The target is pyridoxamine 5'-phosphate oxidase putative domain-containing protein.

Target sequence: MWFNPIMKGLIHSPLHGLVSKNVMSITYTGRKSGQVYTVPVNYVPDGNELLTVSLRGRTWWRNLRGGAPVTIRLQGRELKATAEVIEDGSAVATSLMALLKGAPGYARYLQVKPGPNGQPDFTDVCRAAHGRVIVRTRPVVEVANN

Starting binder sequence: QEEEEEERALEQFESLFEILLLLALRNPSAAPRIVNIMMDMADEFAERNGGGSARRFFPGDEEQFALFQELLEFRRRQ

Computed backbone of the complex, before any changes:
Amino acid sequence: MWFNPIMKGLIHSPLHGLVSKNVMSITYTGRKSGQVYTVPVNYVPDGNELLTVSLRGRTWWRNLRGGAPVTIRLQGRELKATAEVIEDGSAVATSLMALLKGAPGYARYLQVKPGPNGQPDFTDVCRAAHGRVIVRTRPVVEVANN
Amino acid sequence: QEEEEEERALEQFESLFEILLLLALRNPSAAPRIVNIMMDMADEFAERNGGGSARRFFPGDEEQFALFQELLEFRRRQ
Repeated sequence: MWFNPIMKGLIHSPLHGLVSKNVMSITYTGRKSGQVYTVPVNYVPDGNELLTVSLRGRTWWRNLRGGAPVTIRLQGRELKATAEVIEDGSAVATSLMALLKGAPGYARYLQVKPGPNGQPDFTDVCRAAHGRVIVRTRPVVEVANN
Repeated sequence: QEEEEEERALEQFESLFEILLLLALRNPSAAPRIVNIMMDMADEFAERNGGGSARRFFPGDEEQFALFQELLEFRRRQ
């Protein structure tokens, strides 16, 4: 893949820990082509799920609409998972509020100012949500079955 | 087939650009190095896709582009 030299450079730099803790890859099947795609994505843990913020105008996440099986590479491990998309503006805003509490460093990227009592400014969160979707990735729990 | 490969490459470029933008904004001490990587990435992508200015392959989102411009200015002042 054309980006492999770039990712290799990041892994061998002082940034490697930041990348590992904040970036995963997601592998999915394109619904139009049937071909397999792999993209690097941001992630923030939320319980047993991983949240990815994407601009609404990107096309990659549309292949996950309605739920889809995926493979993720997360901190050196490959895991089977399911991915779902949150597109509804109020649902995206709720997810961004939770994301900002767990990862306040996203505030500058989302252009969200602090609001009352140190909470994210709600008007800014709603604006950020308007242009974005959330992809929820849930690793499949392996149980003793066939 | 060839169009599908170009669409795949563009998705990967946009995804990686977004990630690097986020990392640079969160880590000012690393931002100049990350910006250099972003510029090299854009140059390589433009070369693979017909040459010319890499500028036309930067994300069309005005918010992301404005944030990237802020990072370029930050780097220049270092």

All structures and binding effects here are model predictions, and experiments could show something different.

## Late in helix 1

What do I19M, L23R and N27Q do to the starting binder, the initial template? Its I19 rests on target V23, P40 and V41, L23 on L18 and N22, and N27 on L18.

The combination is predicted to be damaging. M19 keeps V23 and adds a backbone hydrogen bond to N42, but leaves P40 and V41. R23 hydrogen-bonds to the target backbone, while Q27 only grazes L18. The new polar contacts may not repay the lost hydrophobic packing.

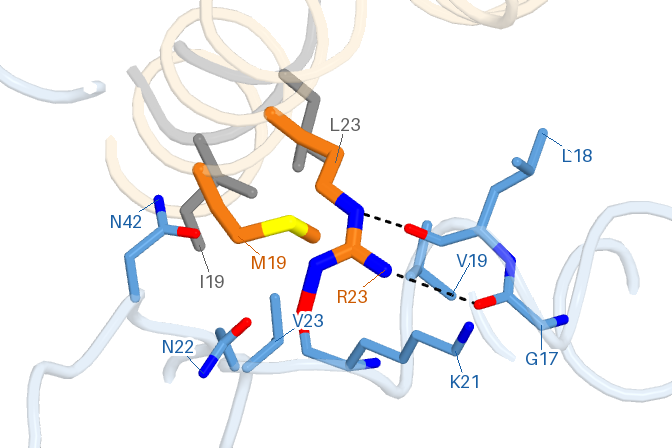
Binder L23R and I19M near target L18, K21, V23 and N42, with old side chains gray, new ones orange and target residues blue. Here and below, any dashes link polar atoms that lie close in one sampled model; the text follows the consensus of the predictions, so the two can differ.

## Two glutamines and a methionine

How does the template respond to Q12T, M41F and Q64N? Its Q12 touches target F3 and hydrogen-bonds to the T38 backbone, M41 contacts W2 and I6, and Q64 touches L55 and hydrogen-bonds to Y109.

These mutations are predicted to be severely damaging. Both hydrogen bonds disappear, probably because threonine and asparagine fall short of their partners. F41 also loses target W2, so the blame may be shared.

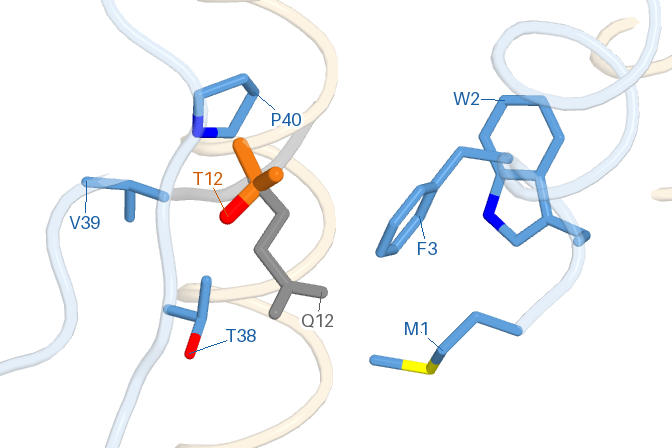
Binder Q12T near target F3, T38 and P40.

## Around target R108

What follows from L25I with E70R? Binder L25 lies against target R108 and Y109, and E70 forms a salt bridge with R108.

The pair is predicted to be damaging, so the template stays. I25 keeps both neighbors, but R70 finds no steady partner, and binder E63 loses its salt bridge to target R132. Those lost charge pairs may contribute.

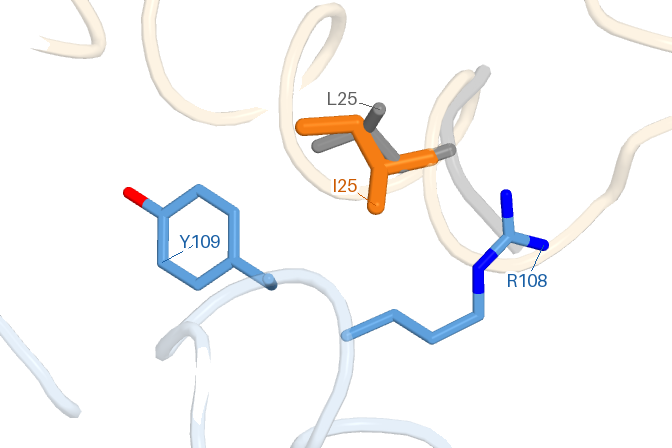
Binder L25I beside target R108 and Y109.

## Adjacent positions in helix 1

Can the binder take F13E and E14Q? Its F13 packs against target W2, and E14 makes a salt bridge with R58.

A damaging effect is predicted. E13 has no steady target contact, and Q14 merely brushes R58. Glutamate is a poor substitute for a ring against tryptophan, which plausibly explains some of the cost.

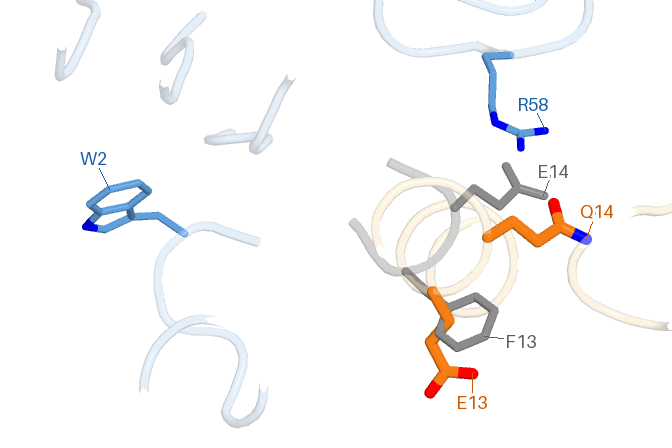
Binder E14Q and F13E with target R58 and W2.

## At the edges

What about E5W, R48N and P59I? Binder E5 and P59 have no steady target contacts, while R48 leans on target W2.

This variant is also predicted to be damaging. W5 reaches target K32 and R62, but N48 leaves W2 and I59 remains unengaged. The bridge from binder E63 to target R132 goes too. Tryptophan's added surface apparently fails to offset the other changes.

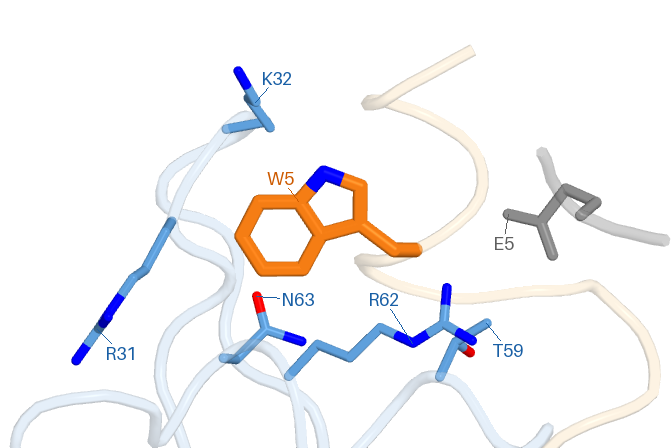
Binder E5W near target K32 and R62, with the old binder laid onto the new pose.

## Two charge changes and a valine

How do Q1E, L21V and E63R fare? Binder Q1 has no steady partner, L21 touches target Y109, and E63 touches Q111 while pairing with R132.

Together they are predicted to be damaging. E1 stays free and V21 still meets Y109. R63 keeps Q111 but loses the salt bridge, and placing a positive charge near target R132 is a likely liability.

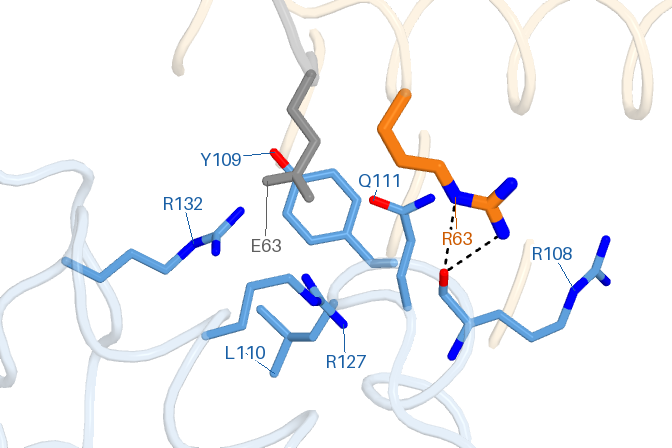
Binder E63R near target Q111 and R132.

## Exchanging polar and nonpolar

What happens with R8V, L23N and D61L? Binder R8 hydrogen-bonds to target Q35 and touches Y37, L23 meets L18 and N22, and D61 contacts L55.

The predicted effect is damaging. V8 retains only Y37 and N23 only L18, while L61 stays on L55. Hydrogen bonds from binder R26 to target N22 and from binder Q64 to target Y109 vanish. Asparagine may be too small and polar for the patch around L18.

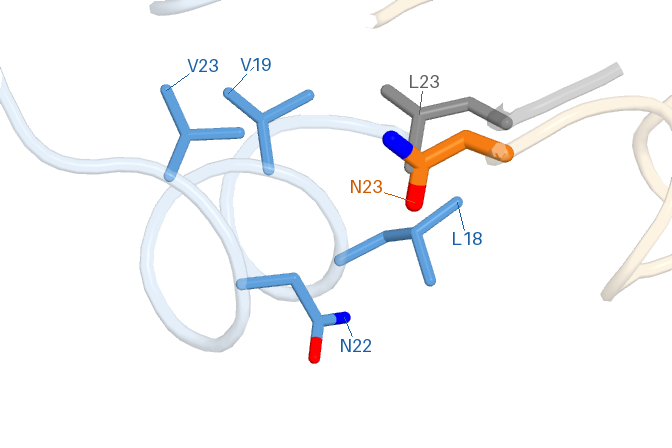
Binder L23N near target L18, V19 and N22.

## Two shorter side chains and a lysine

What is the effect of E11D, Q12N and E14K? Binder E11 hydrogen-bonds to target T59 and the W60 backbone, Q12 engages F3 and the T38 backbone, and E14 pairs with R58.

The set is predicted to be tolerated, with no clear gain, so the template is unchanged. N12 preserves the glutamine's contacts. K14 still lies against R58, and D11 takes over the salt bridge while holding W60, which may compensate for the charge reversal.

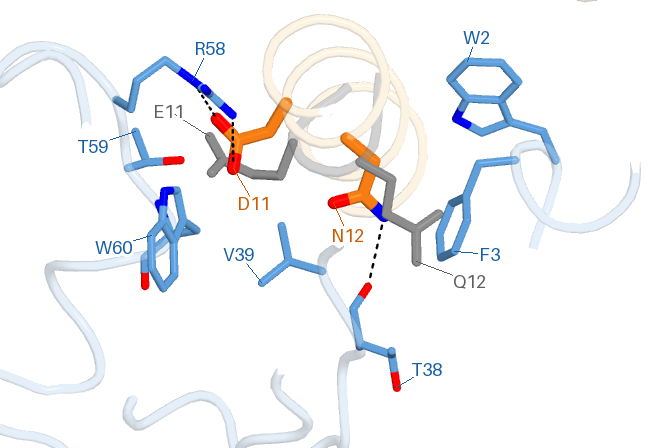
Binder E11D and Q12N near target F3, T38, R58 and W60.

## Two rings and a threonine

Where do E11Y, E18T and R33F lead? Binder E11 engages target T59 and W60, E18 hydrogen-bonds to Y109, and R33 covers P14 and L15.

The variant is predicted to be strongly damaging. Y11 adds packing with target Y28 but drops the hydrogen bond to the W60 backbone. T18 touches Y109 without bonding to it, and F33 keeps only L15. Removing both carboxylates near target R58 may be costly.

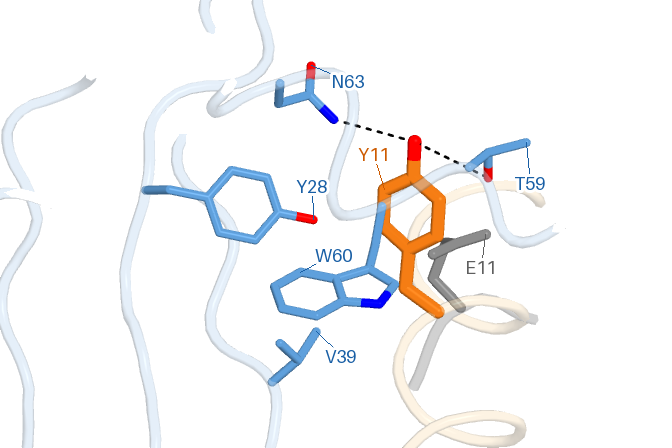
Binder E11Y among target Y28, T59 and W60.

## Two aspartates and an arginine

How does the binder take E14D, L21D and D61R? Its E14 pairs with target R58, L21 rests on Y109, and D61 on L55.

This trio is predicted to be highly damaging. The model cannot place the binder with confidence, so no contacts explain the result. On chemical grounds, aspartate against the Y109 ring is one suspect.

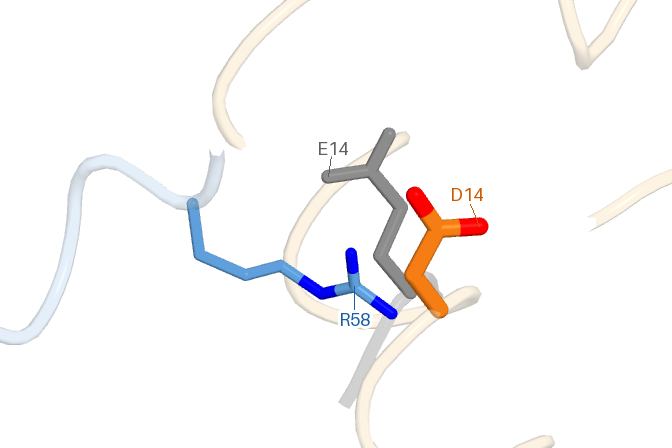
Binder E14D with target R58.

## Histidine and aspartate

What comes of E7H and E63D? Binder E7 only skims target T59, while E63 touches Q111 and pairs with R132.

The two are predicted to be damaging. H7 has no steady contact, and D63 keeps Q111. Elsewhere, packing is lost between binder E11 and target W60 and between binder Q64 and target L55. The shorter acid may fit less well, though neither mutation is isolated.

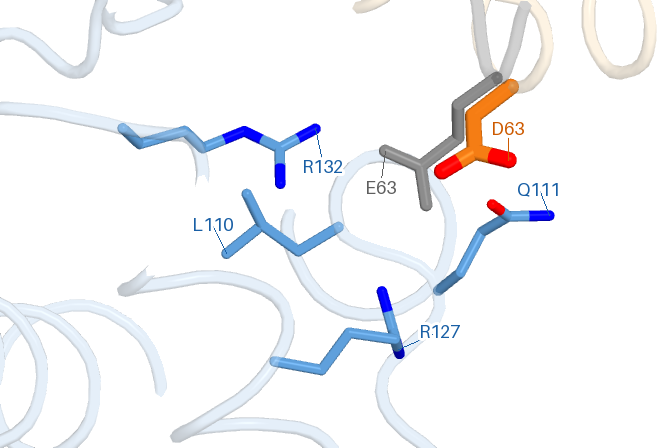
Binder E63D near target Q111 and R132.

## Across helices 1 and 3

How do R8Q, L22V and E70R compare with the template? Binder R8 engages target Q35 and Y37, L22 sits against N42, Y106 and Y109, and E70 pairs with R108.

This combination is predicted to be advantageous and becomes the template. Q8 keeps Y37, and R70 trades its salt bridge for a hydrogen bond to target Q111, which binder E63 now bonds to as well. V22 keeps all the leucine's neighbors, and its smaller size may help binder I19 reach target N42. E70R also appeared in a damaging variant, so its own contribution is unclear.

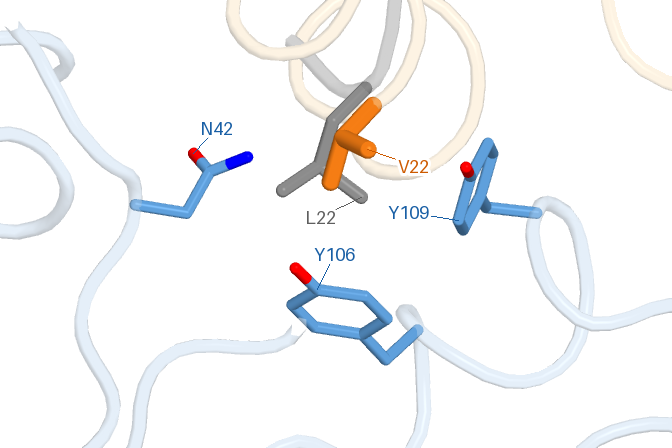
Binder L22V against target N42, Y106 and Y109.

## Leucine and isoleucine

What do E14L and L25I do to the new template? Its E14 pairs with target R58, and L25 contacts R108 and Y109.

The pair is predicted to be tolerated, with little change, and is not kept. L14 packs against R58, and I25 preserves both contacts. Contact with the arginine's long side chain seems able to stand in for the salt bridge.

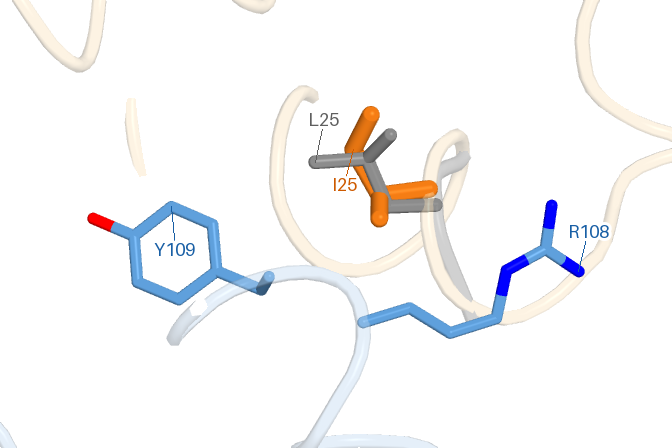
Binder L25I with target R108 and Y109.

## Methionine, aspartate and arginine

What results from F13M, L21D and E63R? Binder F13 touches target W2, L21 touches Y109, and E63 bonds to Q111 and R132.

The prediction is a severely damaging change. M13 and D21 keep their neighbors, but R63 has no steady partner, and binder E18 stops hydrogen-bonding to target Y109. L21D and E63R each appeared in an earlier damaging variant, suggesting that these charges suit their sites poorly.

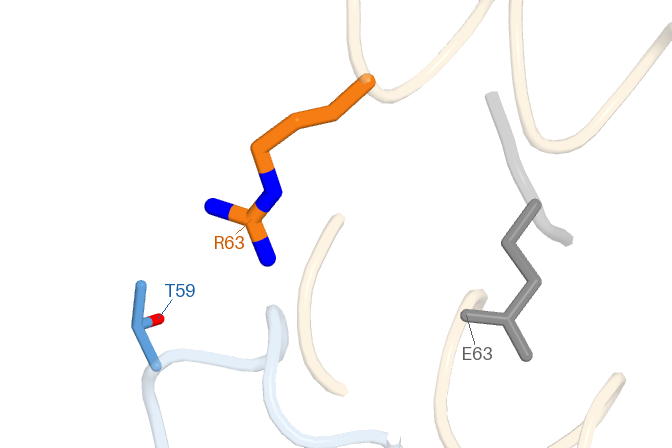
Binder E63R, with target T59 drawn and the old binder laid onto the new pose.

## Flanking target Y109

How do L25Y and Q64L play out? Binder L25 lies on target R108 and Y109, while Q64 touches L55 and hydrogen-bonds to Y109.

They are predicted to be damaging. Y25 keeps its packing and adds a backbone hydrogen bond to R108, but L64 holds only L55. Binder E18 also lets go of its bond to Y109, so the tyrosine's loss of polar partners is a likely cause.

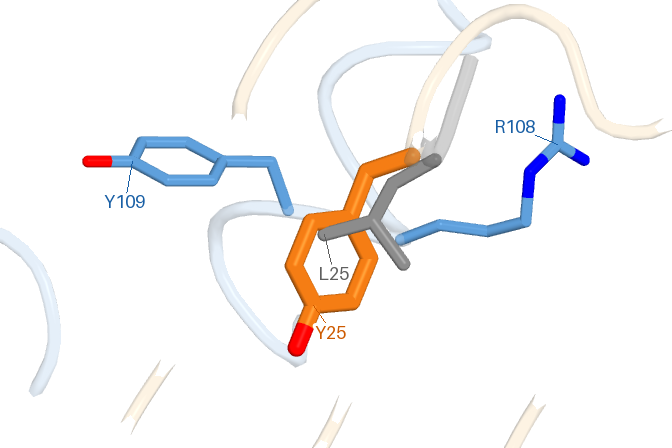
Binder L25Y against target R108 and Y109.

## Lysine and methionine

What about E14K with L23M? Binder E14 pairs with target R58, and L23 touches L18 and N22.

This variant is predicted to be advantageous, and both mutations are kept. K14 packs along R58, which forms salt bridges with binder E11 and E18. M23 contacts target L18 and V19, so flexible methionine may fit this hydrophobic patch better, although the credit cannot be divided.

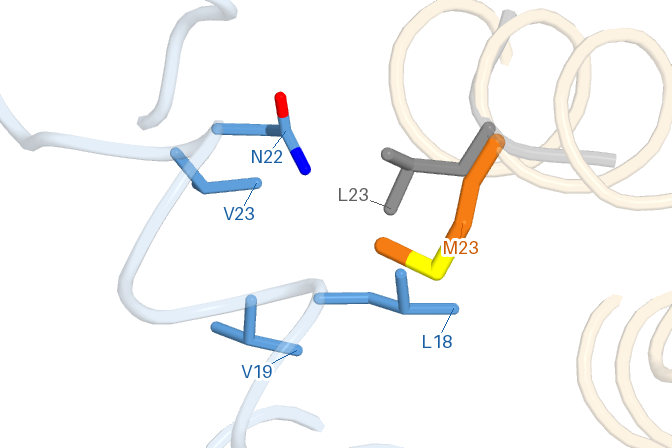
Binder L23M near target L18, V19 and N22.

## What the predictions favor

The best design carries R8Q, E14K, L22V, M23 in place of L23, and E70R. It is predicted to improve on the start, with a confidently modelled interface.

Final sequence: QEEEEEEQALEQFKSLFEILLVMALRNPSAAPRIVNIMMDMADEFAERNGGGSARRFFPGDEEQFALFQRLLEFRRRQ

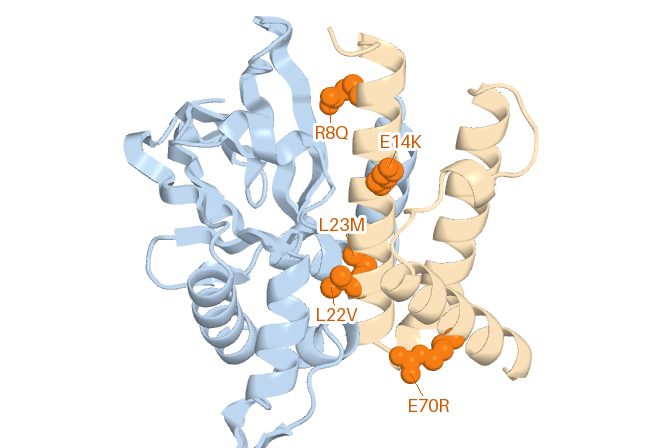
The final complex, with the target pale blue, the binder pale orange and the side chains that differ from the start as orange spheres.

Binder helix 1 carries most of the interface. The predictions favor hydrophobic side chains along it: F13 on target W2, I19 on V23, P40 and V41, M23 on L18 and V19, and L21, V22 and L25 around Y109. From helix 2, binder M41 and F45 also cover target W2.

Among polar residues, they favor an acid at binder position 11 near target R58 and W60, an amide at 12 for the T38 backbone, E18 and Q64 for Y109, and E63 for Q111 and R132. Binder position 14 accepts lysine or leucine against R58.

Since every variant combines mutations, the warnings are inferences. The predictions argue against acids at binder positions 13 and 21, arginine or asparagine at 23, arginine at 63, and replacements at 18 or 64 that give up the hydrogen bonds to target Y109.